# Designing a nanobody against a peptidyl-prolyl isomerase

The target is a peptidyl-prolyl cis-trans isomerase from Protacanthopterygii, a group of fishes. Its binding site combines a largely hydrophobic patch, formed mostly by strands and a helix, with loops bearing charged and polar side chains.

Target sequence: MADAEDEKLPSGWEKRMSRSSSRVYYFNHITNASQWERPVGSGDGSGEPDKVRCSHLLVKHSQSRRPSSWREENITRSKEEALDLIQKYIEQMQSGEEEFEALASQFSDCSSARNGGDLGLFGRGQMQKPFEDASFALKVGDMSGPVFTDSGVHVILRTG

Starting nanobody (VHH): EVQLVESGGGLVQTGDSLRLSCAASGSDFSRLDLAWFRQAPGKQRELVARVTYRGTTDYADFAKVRFTISRDTAKQTVYLQMSSLRPEDTAVYYCAVLEGPFIYWGQGTQVTVSS

Predicted complex (target, then binder):
């Protein structure tokens, strides 16, 4: 069966090669998500919704706009350390070891941690651009990779 | 809830200077992170400059040389000083408060730069 020529990846997705295994995987440059499985299209093609509902887990760092949170008055970790933490949380969620809401409640540097990371519904124009773009590019139920804003490093879960 | 009112826009000529003002009310100004954005016809809204509650500033590349953001806590006002204006600077300029991932917008003020 021919497979490479006749299929176009959904918006934002590109095929990549694993350096260590020679195995193909897929990366989304809008959400920074990676997966082994070929992504499927957005469904019926009904277009972008007016609003989405997302949760997030934020890890701040020393270069964040406000390097403090309910967890820590003076955040000193580096941007690289914040990214490493976000990657660890993503791996824990992808493996099934941890739930998004549980990790967000414990470790997010955003006040939304009190509600499992839930930010409620929002439309375009209401969030910083990298966060907005990633949120609107996710399918319901899907999780981003690391997303950078001036607040810090996020992982985003679309819940509606 | 914070309310933002921009002023100081208008019609100017290429090369002119213009100072935009944004009065903030309904919140403790000393705790706000503030920004200016602009939206030219047919384009997406883009960051011009921001200033944190501690006074740290950051600028878009196009604004770094010609524009200055500042804040005056006593007057509860954030400013955008624009110099050497060009027709490309024609846009609606918006004051904003940044809070976590959220942005709260003012109504905007029109700046038009004629040739």
């Amino acid at each position: 069966m021919a497979d490479a020529e006749d299929e176009k990846l959904p918006s934002g997705w590109e095929k990549r090669m694993s350096r260590s295994s020679s195995r193909v995987y897929y990366f989304n440059h809008i959400t920074n998500a990676s997966q082994w499985e070929r992504p499927v299209g957005s469904g019926d093609g009904s277009g972008e919704p007016d609003k989405v509902r997302c949760s997030h887990l934020l890890v701040k760092h020393s270069q964040s706009r406000r390097p403090s949170s309910w967890r820590e008055e003076n955040i000193t970790r580096s941007k690289e350390e914040a990214l490493d933490l976000i990657q660890k949380y993503i791996e824990q969620m992808q493996s099934g070891e941890e739930e998004f809401e549980a990790l967000a409640s414990q470790f997010s540097d955003c006040s939304s941690a009190r509600n499992g990371g839930d930010l409620g519904l929002f439309g375009r124009g209401q969030m910083q651009k990298p966060f907005e773009d990633a949120s609107f590019a996710l399918k319901v139920g899907d999780m981003s990779g690391p997303v950078f804003t001036d607040s810090g490093v996020h992982v985003i879960l679309r819940t509606g | 809830e914070v309310q933002l009112v921009e002023s100081g826009g208008g019609l100017v000529q290429t090369g002119d200077s213009l100072r935009l003002s944004c009065a903030a009310s309904g919140s403790d100004f000393s705790r706000l992170d503030l920004a200016w954005f602009r939206q030219a016809p047919g384009k997406q809204r883009e960051l011009v400059a921001r200033v944190t509650y501690r006074g740290t500033t950051d600028y878009a590349d196009f604004a770094k040389v010609r524009f200055t953001i500042s804040r005056d806590t006593a007057k509860q006002t954030v400013y955008l000083q624009m110099s050497s204006l060009r027709p490309e600077d024609t846009a609606v300029y918006y004051c904003a408060v940044l809070e976590g991932p959220f942005i709260y917008w003012g109504q905007g003020t029109q700046v038009t730069v004629s040739s």

Residues are numbered sequentially along each chain, not by an antibody scheme. All structures and binding outcomes here came from computational prediction rather than measurement. Each design was made from, and compared with, the best one so far, called the parent.

## 1. P101->K

For the binder carrying P101->K in CDR3, the predicted association with the target was disfavored relative to the parent. The proline had nestled against target H56, M127 and F131, its backbone hydrogen-bonded to that of Q128. The lysine variant could not be placed reliably, perhaps because a long, charged chain suits this largely nonpolar pocket poorly.

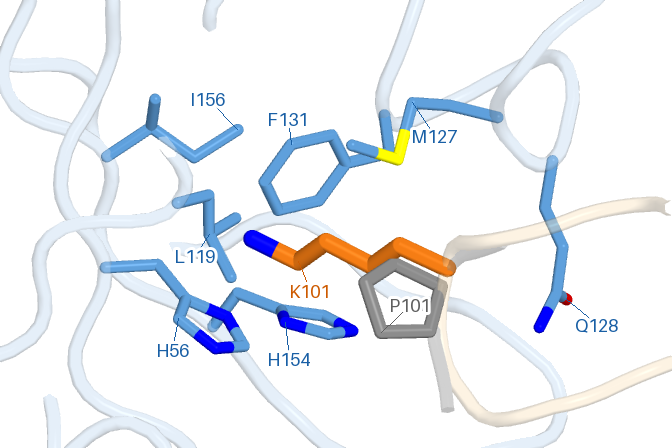
P101->K, laid onto the parent's pose near target H56, M127 and F131, with the old side chain gray, the new one orange and target residues blue. Each close-up shows one of several predicted models, with close polar atoms joined by dashes; the description keeps to bonds found in a majority of the models.

## 2. D33->H

Grafting D33->H onto the parent loosened its modelled grip on the target. In CDR1, the aspartate had rested against target R65 and formed salt bridges with R65 and R66. Histidine offers these arginines no negative charge, which may explain why no dependable pose emerged.

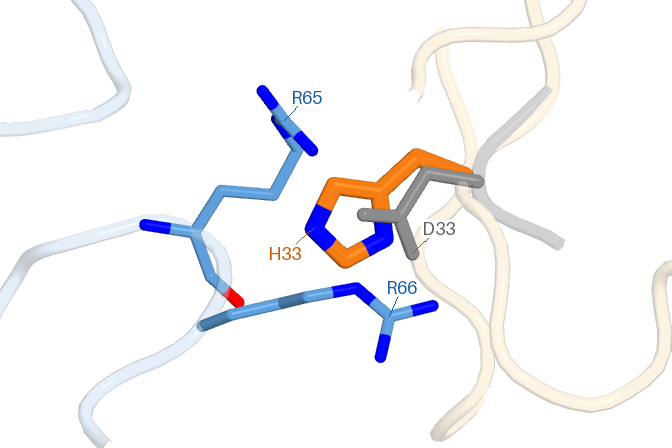
D33->H, laid onto the parent's pose beside target R65 and R66.

## 3. L98->W

For the L98->W variant, expected binding was weaker than the parent's. This CDR3 leucine had lain against target R65 and hydrogen-bonded to it through the backbone. The variant's placement was uncertain, and the bulky indole may not have fitted beside the arginine.

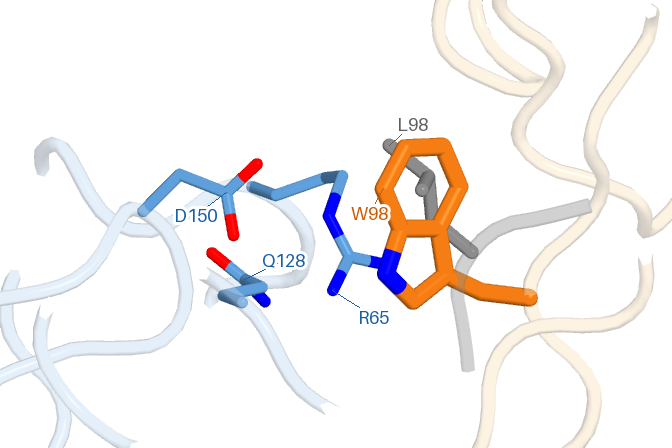
L98->W, superimposed on the parent's pose near target R65, Q128 and D150.

## 4. L98->Y and I103->L

With L98->Y and I103->L together, the predicted strength of binding shrank. Binder I103, also in CDR3, had touched target M127 and Q128 and shared a backbone hydrogen bond with Q126. No reliable complex emerged. An aromatic ring at 98 may again have crowded target R65, but either change could have been responsible.

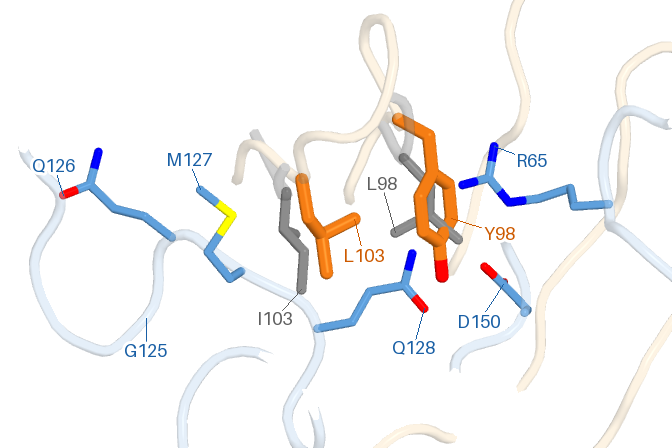
L98->Y and I103->L, laid onto the parent's pose near target R65, Q126, M127 and Q128.

## 5. T56->V and G100->D

For the binder carrying T56->V and G100->D, the computed association was favored over the parent. Binder position 56, in CDR2, made no lasting target contact with either side chain. In CDR3, G100 had offered only backbone hydrogen bonds, to target R65, Q128 and S151. The aspartate instead formed salt bridges with K60 and R65, and both touched and hydrogen-bonded to S151.

These charge pairs plausibly outweighed the nearby like charge of target D150, although neither change was tested alone. Both were carried forward in the new parent.

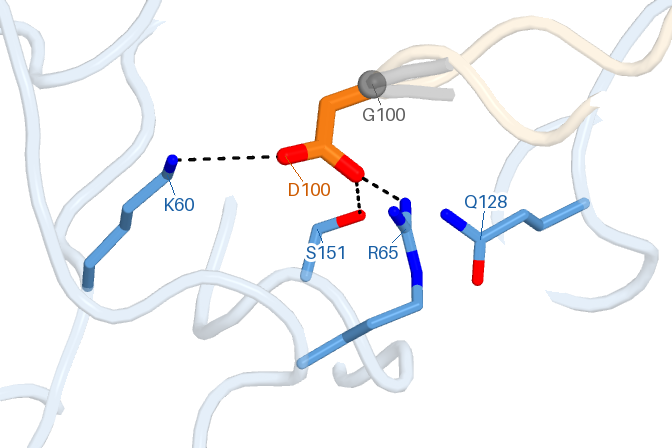
G100->D with target K60, R65, Q128 and S151.

## 6. D33->T

Introducing D33->T greatly loosened the predicted grip, and the binder could not be positioned with confidence. Threonine can form hydrogen bonds, but its short, neutral side chain cannot reproduce the aspartate's salt bridges to target R65 and R66.

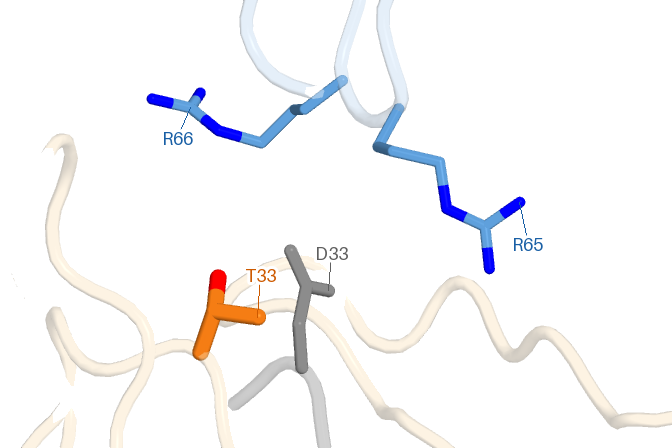
D33->T beside target R65 and R66.

## 7. D33->Q and P101->H

For the variant with D33->Q and P101->H, expected binding was much weaker than the parent's. Glutamine removed the charge facing target R65 and R66, while histidine replaced a compact ring seated among H56, L119, M127 and F131. The pose was unreliable, and the effects of the two changes could not be separated.

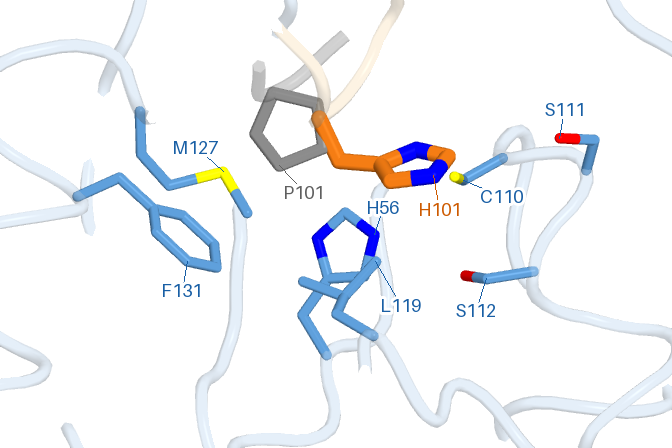
P101->H among target H56, L119, M127 and F131.

## 8. R50->Y

For the R50->Y variant, the modelled strength of binding grew. In CDR2, the arginine had leaned on target D150 and formed a salt bridge with it. Tyrosine gave up that pairing and lay against target R65 instead.

An aromatic ring can make a good partner for an arginine, and removing a positive charge near R65 may also have helped. A salt bridge, then, is not always the best use of a position. This design became the parent.

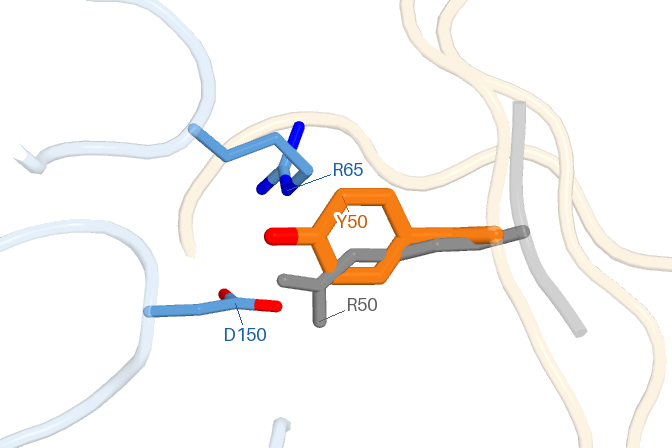
R50->Y with target R65 and D150.

## 9. L32->N and Y50->F

For the binder carrying L32->N and Y50->F, the predicted association was disfavored relative to the parent. Binder residue 32, in CDR1, only grazed target R66 before and after, and phenylalanine met R65 as tyrosine had. The contacts therefore did not explain the result, which could have come from either change.

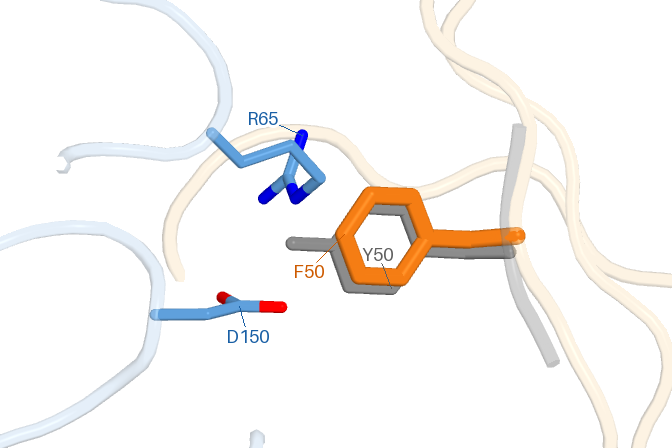
Y50->F with target R65 and D150.

## 10. Y50->H and L98->P

Grafting Y50->H and L98->P onto the parent sharply loosened its computed grip. Both original side chains had rested against target R65, and the variant had no trustworthy pose. Histidine offers a smaller ring, and proline restricts the backbone, so either could have disturbed the fit around that arginine.

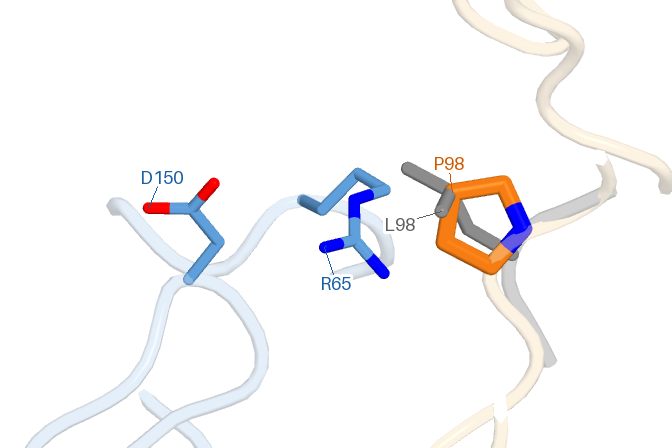
L98->P near target R65 and D150.

## 11. D100->K

For the D100->K variant, expected binding was far weaker than the parent's. The change put a positive charge where aspartate had paired with target K60 and R65. No convincing pose was found, and repulsion from those residues probably outweighed any attraction to target D150.

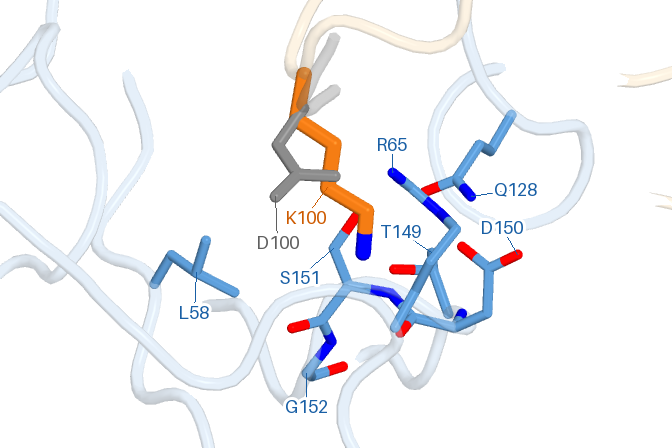
D100->K, laid onto the parent's pose near target R65, D150 and S151.

## 12. F102->R

With F102->R in CDR3, the predicted strength of binding grew substantially. Phenylalanine had lain against target L119 and M127. Arginine kept the M127 contact and hydrogen-bonded to the backbone of L119, while binder E99 gained a hydrogen bond from its own backbone to target R65.

Arginine probably suited this spot because its hydrocarbon stem can cover a nonpolar neighbor while its tip reaches a backbone carbonyl. The change was kept in the new parent.

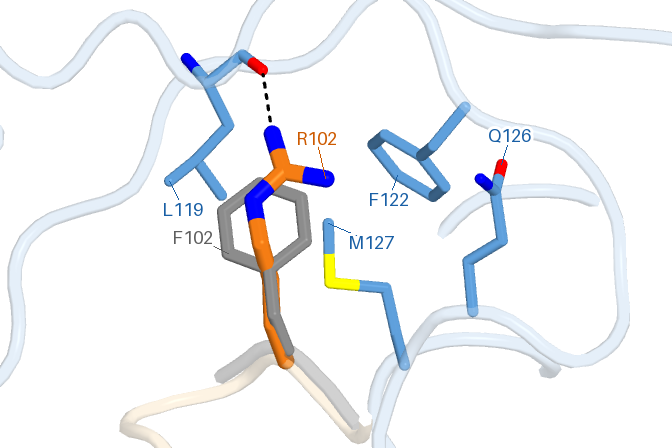
F102->R with target L119, F122, Q126 and M127.

## 13. D33->A

For the binder carrying D33->A, the modelled association was strongly disfavored relative to the parent, and its placement was uncertain. Alanine removes the carboxylate without adding bulk, which suggested that losing the salt bridges to target R65 and R66 was costly even without crowding.

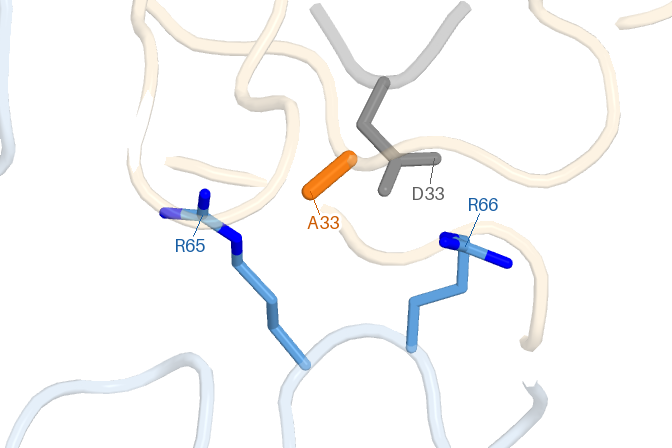
D33->A beside target R65 and R66.

## 14. D100->W

Placing D100->W in the parent markedly loosened its predicted grip and left no dependable pose. The aspartate had fitted against target K60 and S151 while pairing with K60 and R65. A large, neutral indole probably matched neither the space nor the charge there.

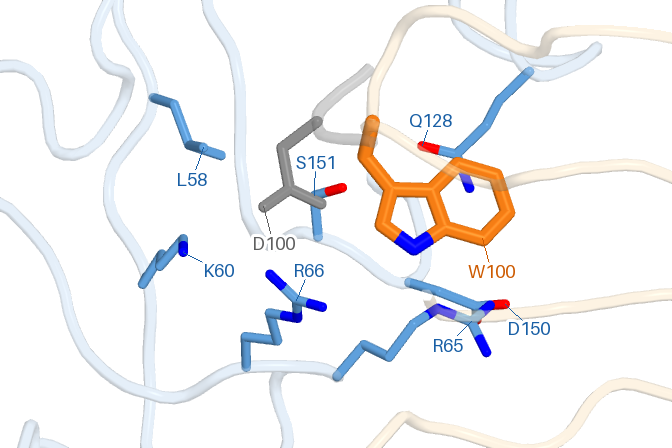
D100->W among target K60, R65, D150 and S151.

## 15. D33->N

For the D33->N variant, expected binding was much weaker than the parent's. Asparagine still touched target R65, but the salt bridges to R65 and R66 were gone. Binder L98 also lost its backbone hydrogen bond to R65, and binder D100 moved clear of target D150 and met L58. Because asparagine closely matches aspartate in shape, this comparison pointed most directly to charge as the requirement at 33.

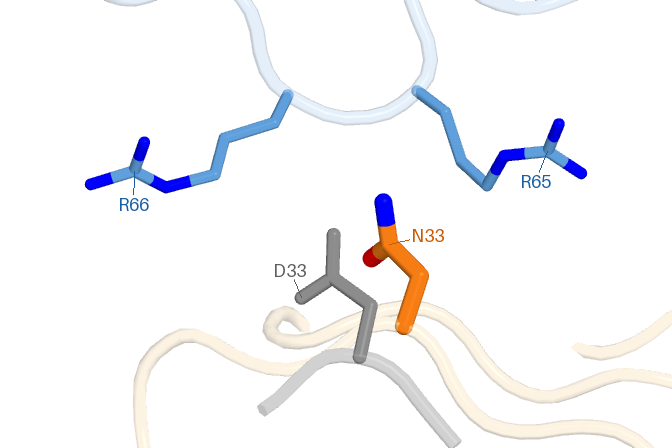
D33->N beside target R65 and R66.

## 16. D33->Y and I103->H

With D33->Y and I103->H, the computed strength of binding shrank considerably. Tyrosine lay against target R65 and R66 without salt bridges. Histidine kept the backbone hydrogen bond to target Q126 but lost isoleucine's contacts with M127 and Q128.

Binder D100 gained a salt bridge to R66, yet binder R31 lost its backbone hydrogen bond to R66, L98 lost its own to R65, and Y50 left R65. The disruption was widespread and could not be assigned to one change.

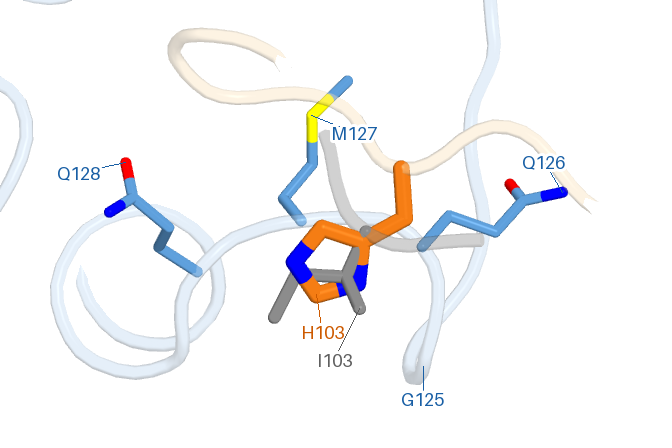
I103->H beside target G125, Q126, M127 and Q128.

## 17. D100->L and R102->L

For the binder carrying D100->L and R102->L, the predicted association was heavily disfavored relative to the parent, with no reliable pose. Leucine side chains can supply neither the salt bridges to target K60 and R65 nor the hydrogen bond to the L119 backbone. Either loss may have contributed.

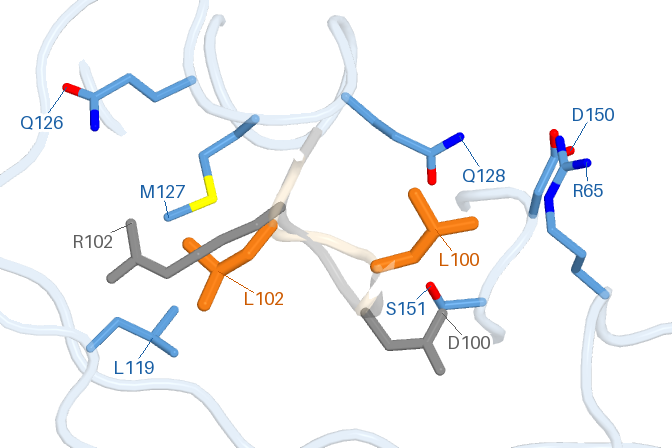
D100->L and R102->L near target R65, L119, M127 and S151.

## The best design and what the target favors

Design 12 was the best overall, combining R50->Y, T56->V, G100->D and F102->R. It had a confidently modelled interface and was predicted to bind far better than the starting nanobody.

Final sequence: EVQLVESGGGLVQTGDSLRLSCAASGSDFSRLDLAWFRQAPGKQRELVAYVTYRGVTDYADFAKVRFTISRDTAKQTVYLQMSSLRPEDTAVYYCAVLEDPRIYWGQGTQVTVSS

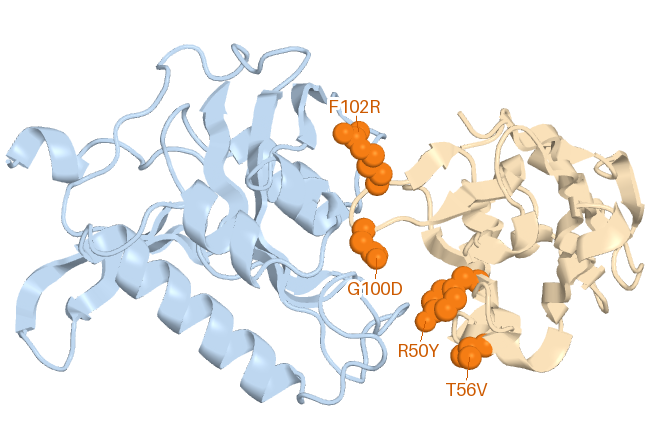
The final complex, with the target pale blue, the binder pale orange and side chains that differ from the start shown as orange spheres.

The predictions favored negative charge facing the target's basic loop: aspartate at binder 33 for R65 and R66, and at binder 100 for K60 and R65. Binder Y50 and L98 lay against R65, while R31 and Y53 met R66.

At the hydrophobic patch, they favored compact proline at binder 101 and arginine at 102, which combined contact with target M127 and a hydrogen bond to the L119 backbone. Binder I103 and framework W105 held the target's G125 to Q128 loop, partly through hydrogen bonds to its backbone.

The predictions argued against removing the charge at binder 33, even with a similarly shaped residue, and against lysine or tryptophan at 100, lysine at 101 and tryptophan at 98. Other unfavorable changes at 32, 50, 98, 100, 101, 102 and 103 appeared only in pairs, so the case against each is less certain.